# Mutating a minibinder against a Chitinophagia thioredoxin domain-containing protein

The target is a thioredoxin domain-containing protein from Chitinophagia.

Target sequence: MKYLFAALLSFLFIAPINAQTTGDPSAPYLKDNKIPPFSITSVDGKEITNKQMPKYAFTCIIIFSPDCPHCEKEASDINKYAEKFKNVLFIWDSYRDMESIKKFAVKYNLVDKPNVIIGRDPNFTLPTFYRPRMTPFVALYQKGVLLKVYEQGADVFELIKIIEGK

Starting binder: QPSMEALEFELGIIKAAIRNGKPLPPISEDIYNEEQKAILHEMLELHRRFMEVQARAGDPEAVRREFGAQAEEIFERMLAMQ

In silico complex, binder last:
């Protein structure tokens, strides 16, 4: 009985906060709207940093886990509408093992795409900057300036609407 | 349970840091209840001891394997809370 009352109080406190953001209020990205310094090892074995980043009108950073169902749905949706995303650079970042990341990349057609970087972040560079609580965490930039964050994955039709200027 | 998904992600980071011999990124506790904090603190203490032992180790890979197995046990206990 006392545990049910404590659980109800916890939910009541969370509800007002959920009307805002549910993310970490100390996350560095909240005070810095630029693409952060990062280093990932791509699935083809290359080290990719900001200095090797090709220029696109939009950059979409996605922190993911290869075994996360919501991440699989995000990747599946983006792949289904890939022709809409030709002006978007996708950066898929995971701290997981390279084998799992490679399997994910193959499954969702993310290998050998000019507008896709996918790889391993063993030093937690992007998780440190964004402080995600769940995956996929999606940060959308326009011309290197933060436009929007999706803490629980992005609706692919909303992404398309934004990149098409609607 | 958003806090359970967040706990799983955060414990996953700590476990990976142990297995890869890495220091931790910042860790947040602000959304966890006392049971969740207890298991998080157990994993954090394991990582703290791991870094101490690894710094003096003659065989760093053996240390990562031993502490990695302990991290896996803690992680499995977290999964059983669900």

All structures and binding effects here are computed predictions, and none has been tested experimentally.

## Glu10 to Leu, Asp30 to Met

Mutating binder Glu10 to Leu and Asp30 to Met leaves predicted affinity about the same, so the starting design remains the running best. Position 10, in the first helix, makes no steady contact either way. In the following loop, Met30 trades a salt bridge with target Arg133 for packing against that arginine and target Gln20, which may compensate.

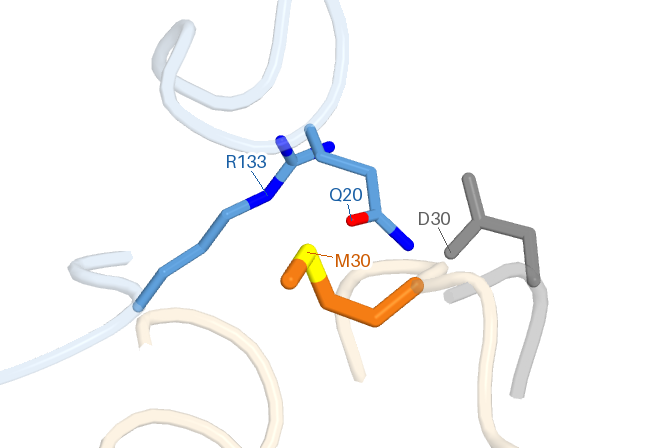
Asp30 to Met near target Gln20 and Arg133, with old side chains gray, new ones orange and target residues blue. The close-ups each come from a single predicted structure, whose polar contacts are dashed; a bond that most other predictions lack is treated as absent in the text.

## Asp30 to Glu, Val53 to Ala

Asp30 to Glu with Val53 to Ala is predicted to weaken binding, and both are dropped. Glu30 keeps the charge but only grazes target Arg133, losing the salt bridge. Position 53, in the second helix, is off the interface, though shrinking it could affect the fold.

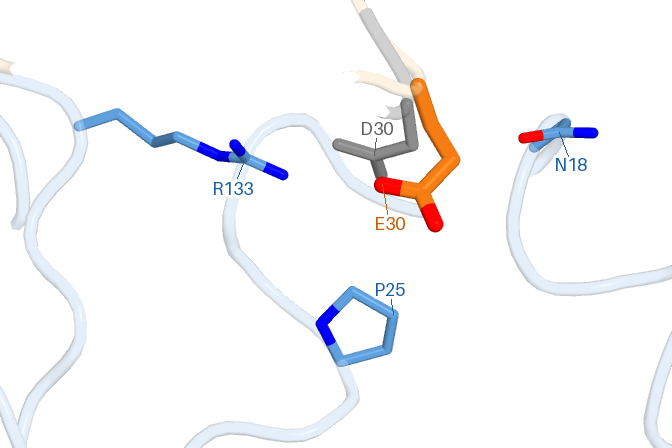
Asp30 to Glu near target Asn18, Pro25 and Arg133.

## Phe9 to Gln, Ile13 to Leu, Asp30 to Glu

Predicted affinity falls sharply with Phe9 to Gln, Ile13 to Leu and Asp30 to Glu, and the binder cannot be placed reliably. Phe9 normally rests against target Tyr95, Pro132 and Thr135, and Ile13 against Tyr95 and Phe124. A polar amide probably suits this greasy surface poorly.

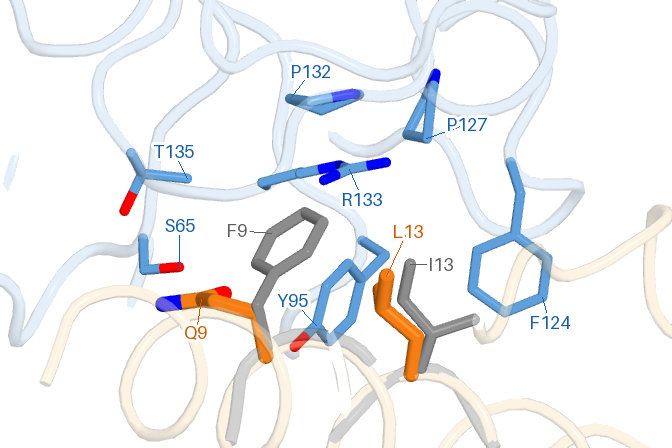
Phe9 to Gln and Ile13 to Leu, overlaid on the earlier pose near target Tyr95, Phe124 and Pro132.

## Gly12 to Met, Asn20 to Asp, Ser28 to Thr

With Gly12 to Met, Asn20 to Asp and Ser28 to Thr, predicted affinity is much lower. Met12 reaches target Tyr95 and Phe124, but the binder shifts and its Ile13 loses both rings, suggesting the added bulk displaces the helix. Asp20 loses the hydrogen bond to target Arg120. Thr28's new bonds to target Asp24 and Arg133 do not rescue the combination.

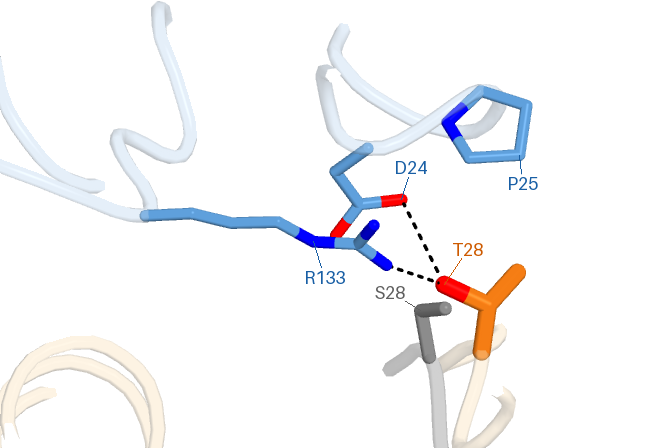
Ser28 to Thr beside target Asp24, Pro25 and Arg133.

## Phe9 to Met, Phe75 to Tyr

Phe9 to Met plus Phe75 to Tyr is predicted to strengthen binding, and this becomes the running best. Flexible Met9 keeps the ring's partners and adds target Arg133 and Met134. Tyr75, in the third helix, just brushes target Tyr95 and Phe124. The binder also repositions, letting its Glu5 hydrogen-bond to target Thr135. Either mutation could be responsible.

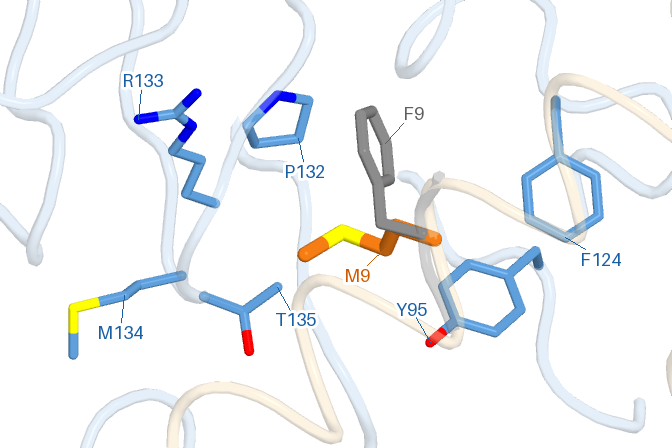
Phe9 to Met among target Tyr95, Pro132, Arg133, Met134 and Thr135.

## Glu8 to Gln, Ile27 to Leu

Predicted affinity falls after Glu8 to Gln and Ile27 to Leu, so neither is kept. Glu8 lies against target Tyr95 and hydrogen-bonds to it, while Gln8 loses contact as the pose moves. A carboxylate may be the better acceptor for that hydroxyl. Position 27 only skims target Arg131 either way.

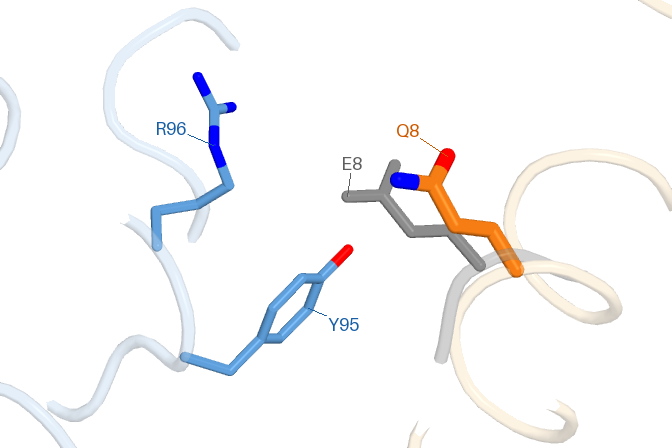
Glu8 to Gln near target Tyr95 and Arg96.

## Glu5 to Asp, Asn20 to Gln, Ile31 to Met

Together, Glu5 to Asp, Asn20 to Gln and Ile31 to Met lower predicted affinity. Asp5 seems too short to reproduce the hydrogen bonds to target Thr135 or the packing against Met134, and binder Glu8 loses its bond to target Tyr95. Gln20 stays marginal, and Met31 still leans on target Arg133.

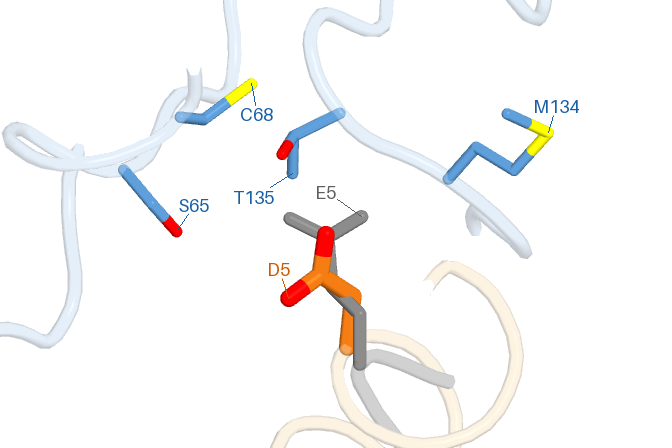
Glu5 to Asp near target Met134 and Thr135.

## Met9 to Gln, Ile13 to Leu, Ser28 to Asp

A large fall in predicted affinity follows Met9 to Gln, Ile13 to Leu and Ser28 to Asp. Gln9 hydrogen-bonds to target Tyr95 and the Pro132 backbone but gives up most of methionine's packing. Leu13 keeps target Pro127 while losing Phe124 and Thr128, and Asp28 loses the bond to target Arg133. The new polar contacts apparently cannot cover these losses.

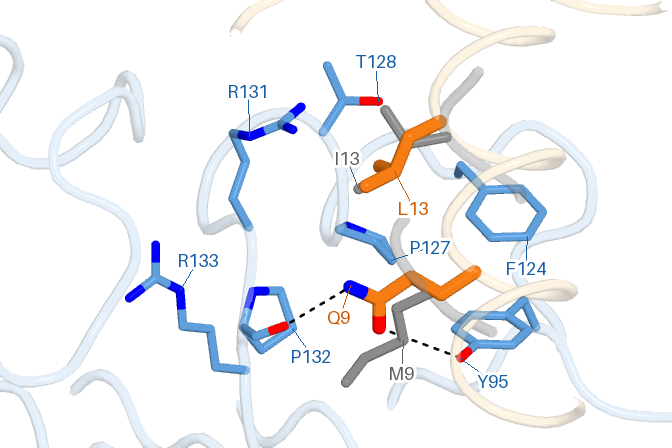
Met9 to Gln and Ile13 to Leu near target Tyr95, Pro127 and Pro132.

## Gly12 to Ile, Asp30 to Val

Gly12 to Ile and Asp30 to Val are predicted to weaken binding greatly, leaving no dependable model of the complex. Gly12 sits beside target Phe124, where a branched side chain may not fit, and valine cannot form Asp30's salt bridge with target Arg133.

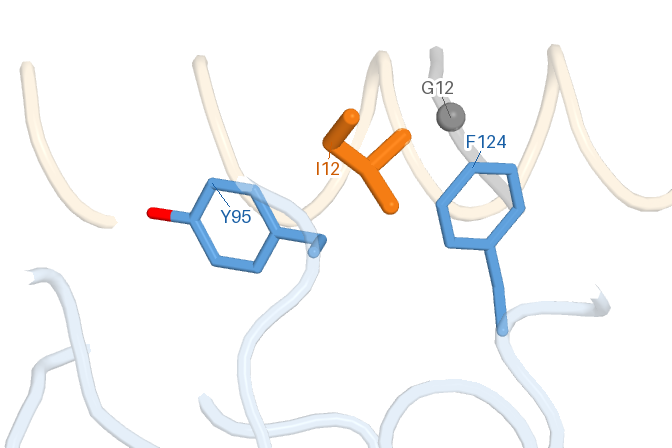
Gly12 to Ile beside target Tyr95 and Phe124.

## Ala6 to Leu, Ala16 to Pro, Ser28 to Asp

Predicted affinity is far lower with Ala6 to Leu, Ala16 to Pro and Ser28 to Asp, and the binding mode is uncertain. Ala6 nestles against target Arg133, and Ala16 against Asn123 and Phe124. Leucine may crowd the first spot and proline may distort the helix at the second, while Ser28's bond to target Arg133 is also at risk.

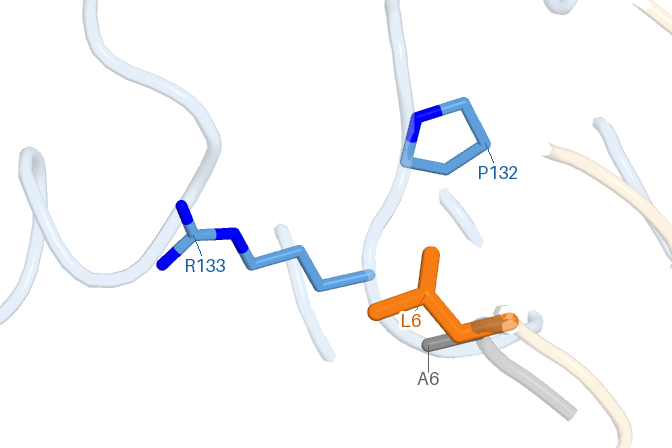
Ala6 to Leu near target Pro132 and Arg133.

## Met9 to Phe, Pro25 to Asp

Predicted affinity rises with Met9 to Phe and Pro25 to Asp, giving a new running best that retains Tyr75. The restored ring gives up target Arg133 and Met134 but now reaches Ile63 and Pro127 alongside Tyr95, Pro132 and Thr135, plausibly a snugger hydrophobic fit. Asp25 only lightly meets target Pro28 and Arg131, though it could influence the loop's shape.

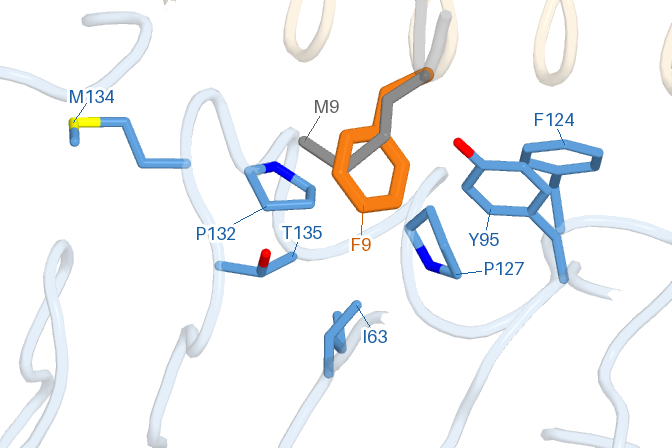
Met9 to Phe among target Ile63, Tyr95, Pro127, Pro132 and Thr135.

## Ala6 to Trp, Ile13 to Asp

The pair Ala6 to Trp and Ile13 to Asp lowers predicted affinity steeply, and no trustworthy pose emerges. Ile13 is tucked against target Phe124, Pro127, Thr128 and Arg131, where burying a charge is probably costly. Tryptophan may also overfill the space beside target Arg133.

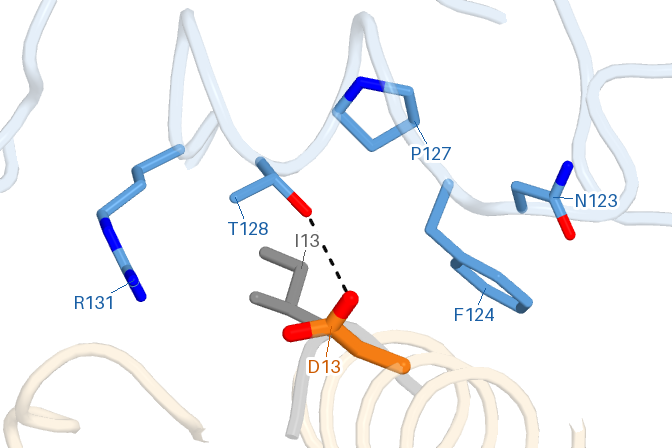
Ile13 to Asp near target Phe124, Pro127, Thr128 and Arg131.

## Glu5 to Leu, Gly12 to Met, Ala16 to Leu

Glu5 to Leu, Gly12 to Met and Ala16 to Leu leave predicted affinity much lower. Leu5 keeps its packing but cannot hydrogen-bond to target Thr135. Met12 again meets target Tyr95 and Phe124, and Leu16 keeps Phe124 but loses Asn123. Binder Phe9 loses target Ile63 and Pro127, as though the larger side chains prop the helix away.

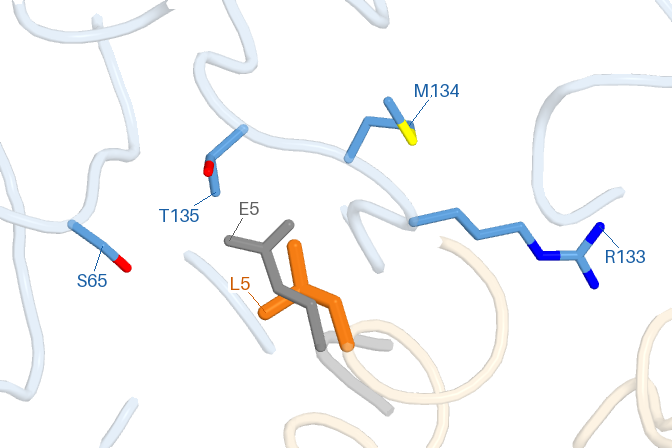
Glu5 to Leu near target Met134 and Thr135.

## Glu5 to Ser, Ile27 to Lys, Ile31 to Gly

Combining Glu5 to Ser, Ile27 to Lys and Ile31 to Gly is predicted to weaken binding severely. Ser5 no longer reaches target Thr135, and Lys27 brings positive charge near target Arg131, probably repelling it. Gly31 has no side chain to support target Arg133, which also loses its salt bridge to binder Asp30.

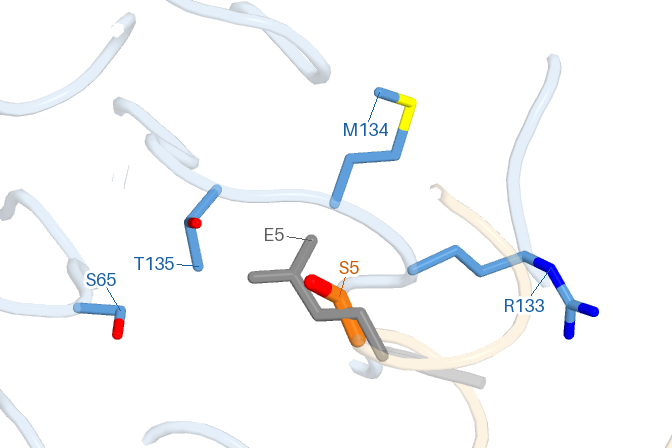
Glu5 to Ser near target Arg133, Met134 and Thr135.

## Glu5 to Thr, Ser28 to Trp

Predicted affinity drops a long way with Glu5 to Thr and Ser28 to Trp. Thr5 holds target Met134 but loses Thr135. Ser28 lies against target Pro25, with backbone hydrogen bonds to Asp24 and Arg133. Trp28 keeps none of this and seems too large: the pose moves and binder Asp30's salt bridge breaks.

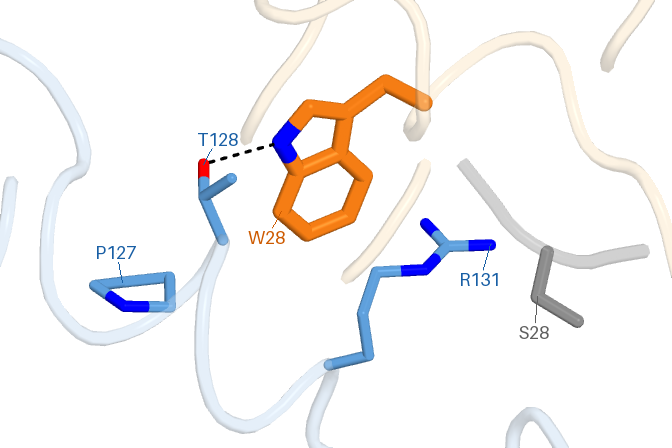
Ser28 to Trp near target Pro127, Thr128 and Arg131.

## Glu5 to Ile, Asp25 to Ser, Ile27 to Thr

Predicted affinity is essentially unchanged by Glu5 to Ile, Asp25 to Ser and Ile27 to Thr, and the running best stands. Ile5 loses the bonds to target Thr135, Ser25 stays peripheral, and Thr27 gains a hydrogen bond to target Asp24. The effects may cancel, or Glu5 may matter less than its contacts suggest.

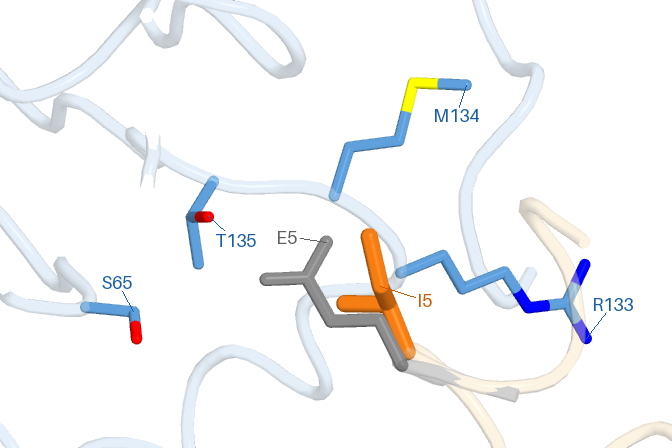
Glu5 to Ile near target Arg133, Met134 and Thr135.

## Glu10 to Leu, Ile13 to Val, Lys15 to Leu

With Glu10 to Leu, Ile13 to Val and Lys15 to Leu, predicted affinity is higher, and all are kept. Leu10 gives up a salt bridge with target Arg131 but removes a negative charge near target Asp24. Smaller Val13 retains target Pro127 and Thr128 while releasing Phe124 and Arg131, and binder Asp25 gains a backbone hydrogen bond to Arg131. Position 15 makes no steady contact. Relieved repulsion and a better-seated loop are plausible, unproven explanations.

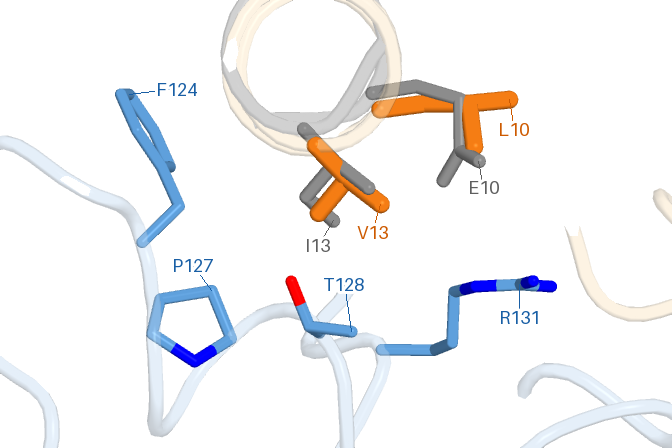
Ile13 to Val and Glu10 to Leu near target Pro127, Thr128 and Arg131.

## What this target wants

The best design overall carries Leu10, Val13, Leu15, Asp25 and Tyr75, with Phe9 restored. Its interface is confidently modeled, and its predicted affinity is far higher than the starting binder's.

Final binder: QPSMEALEFLLGVILAAIRNGKPLDPISEDIYNEEQKAILHEMLELHRRFMEVQARAGDPEAVRREFGAQAEEIYERMLAMQ

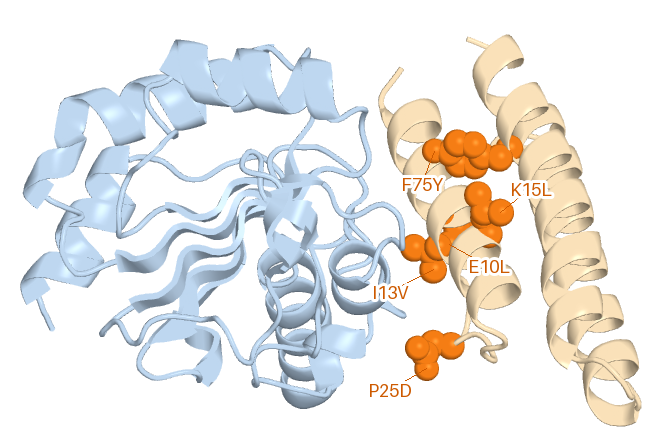
The final complex, with the target pale blue, the binder pale orange and side chains that differ from the start as orange spheres.

Since mutations always came in groups, single-position preferences are inferences. The predictions favor a hydrophobic center on the binder's first helix: Phe or Met at 9, facing target Tyr95 and Pro132, and Val or Ile at 13, facing Pro127 and Thr128. Around it they favor small residues, namely Ala6, Gly12 and Ala16. At the edges, Glu8 hydrogen-bonds to target Tyr95 and Glu5 to Thr135, although Glu5 appears replaceable in one combination.

In the binder's loop, the predictions favor a compact Ser28, with Asp30 and Ile31 holding target Arg133 and the backbone of residues 25 and 26 bonding to Arg131. They disfavor polar or charged replacements at 9 and 13, bulk at 6, 12, 16 or 28, proline within the helix, and like charges near target Arg131 or Asp24.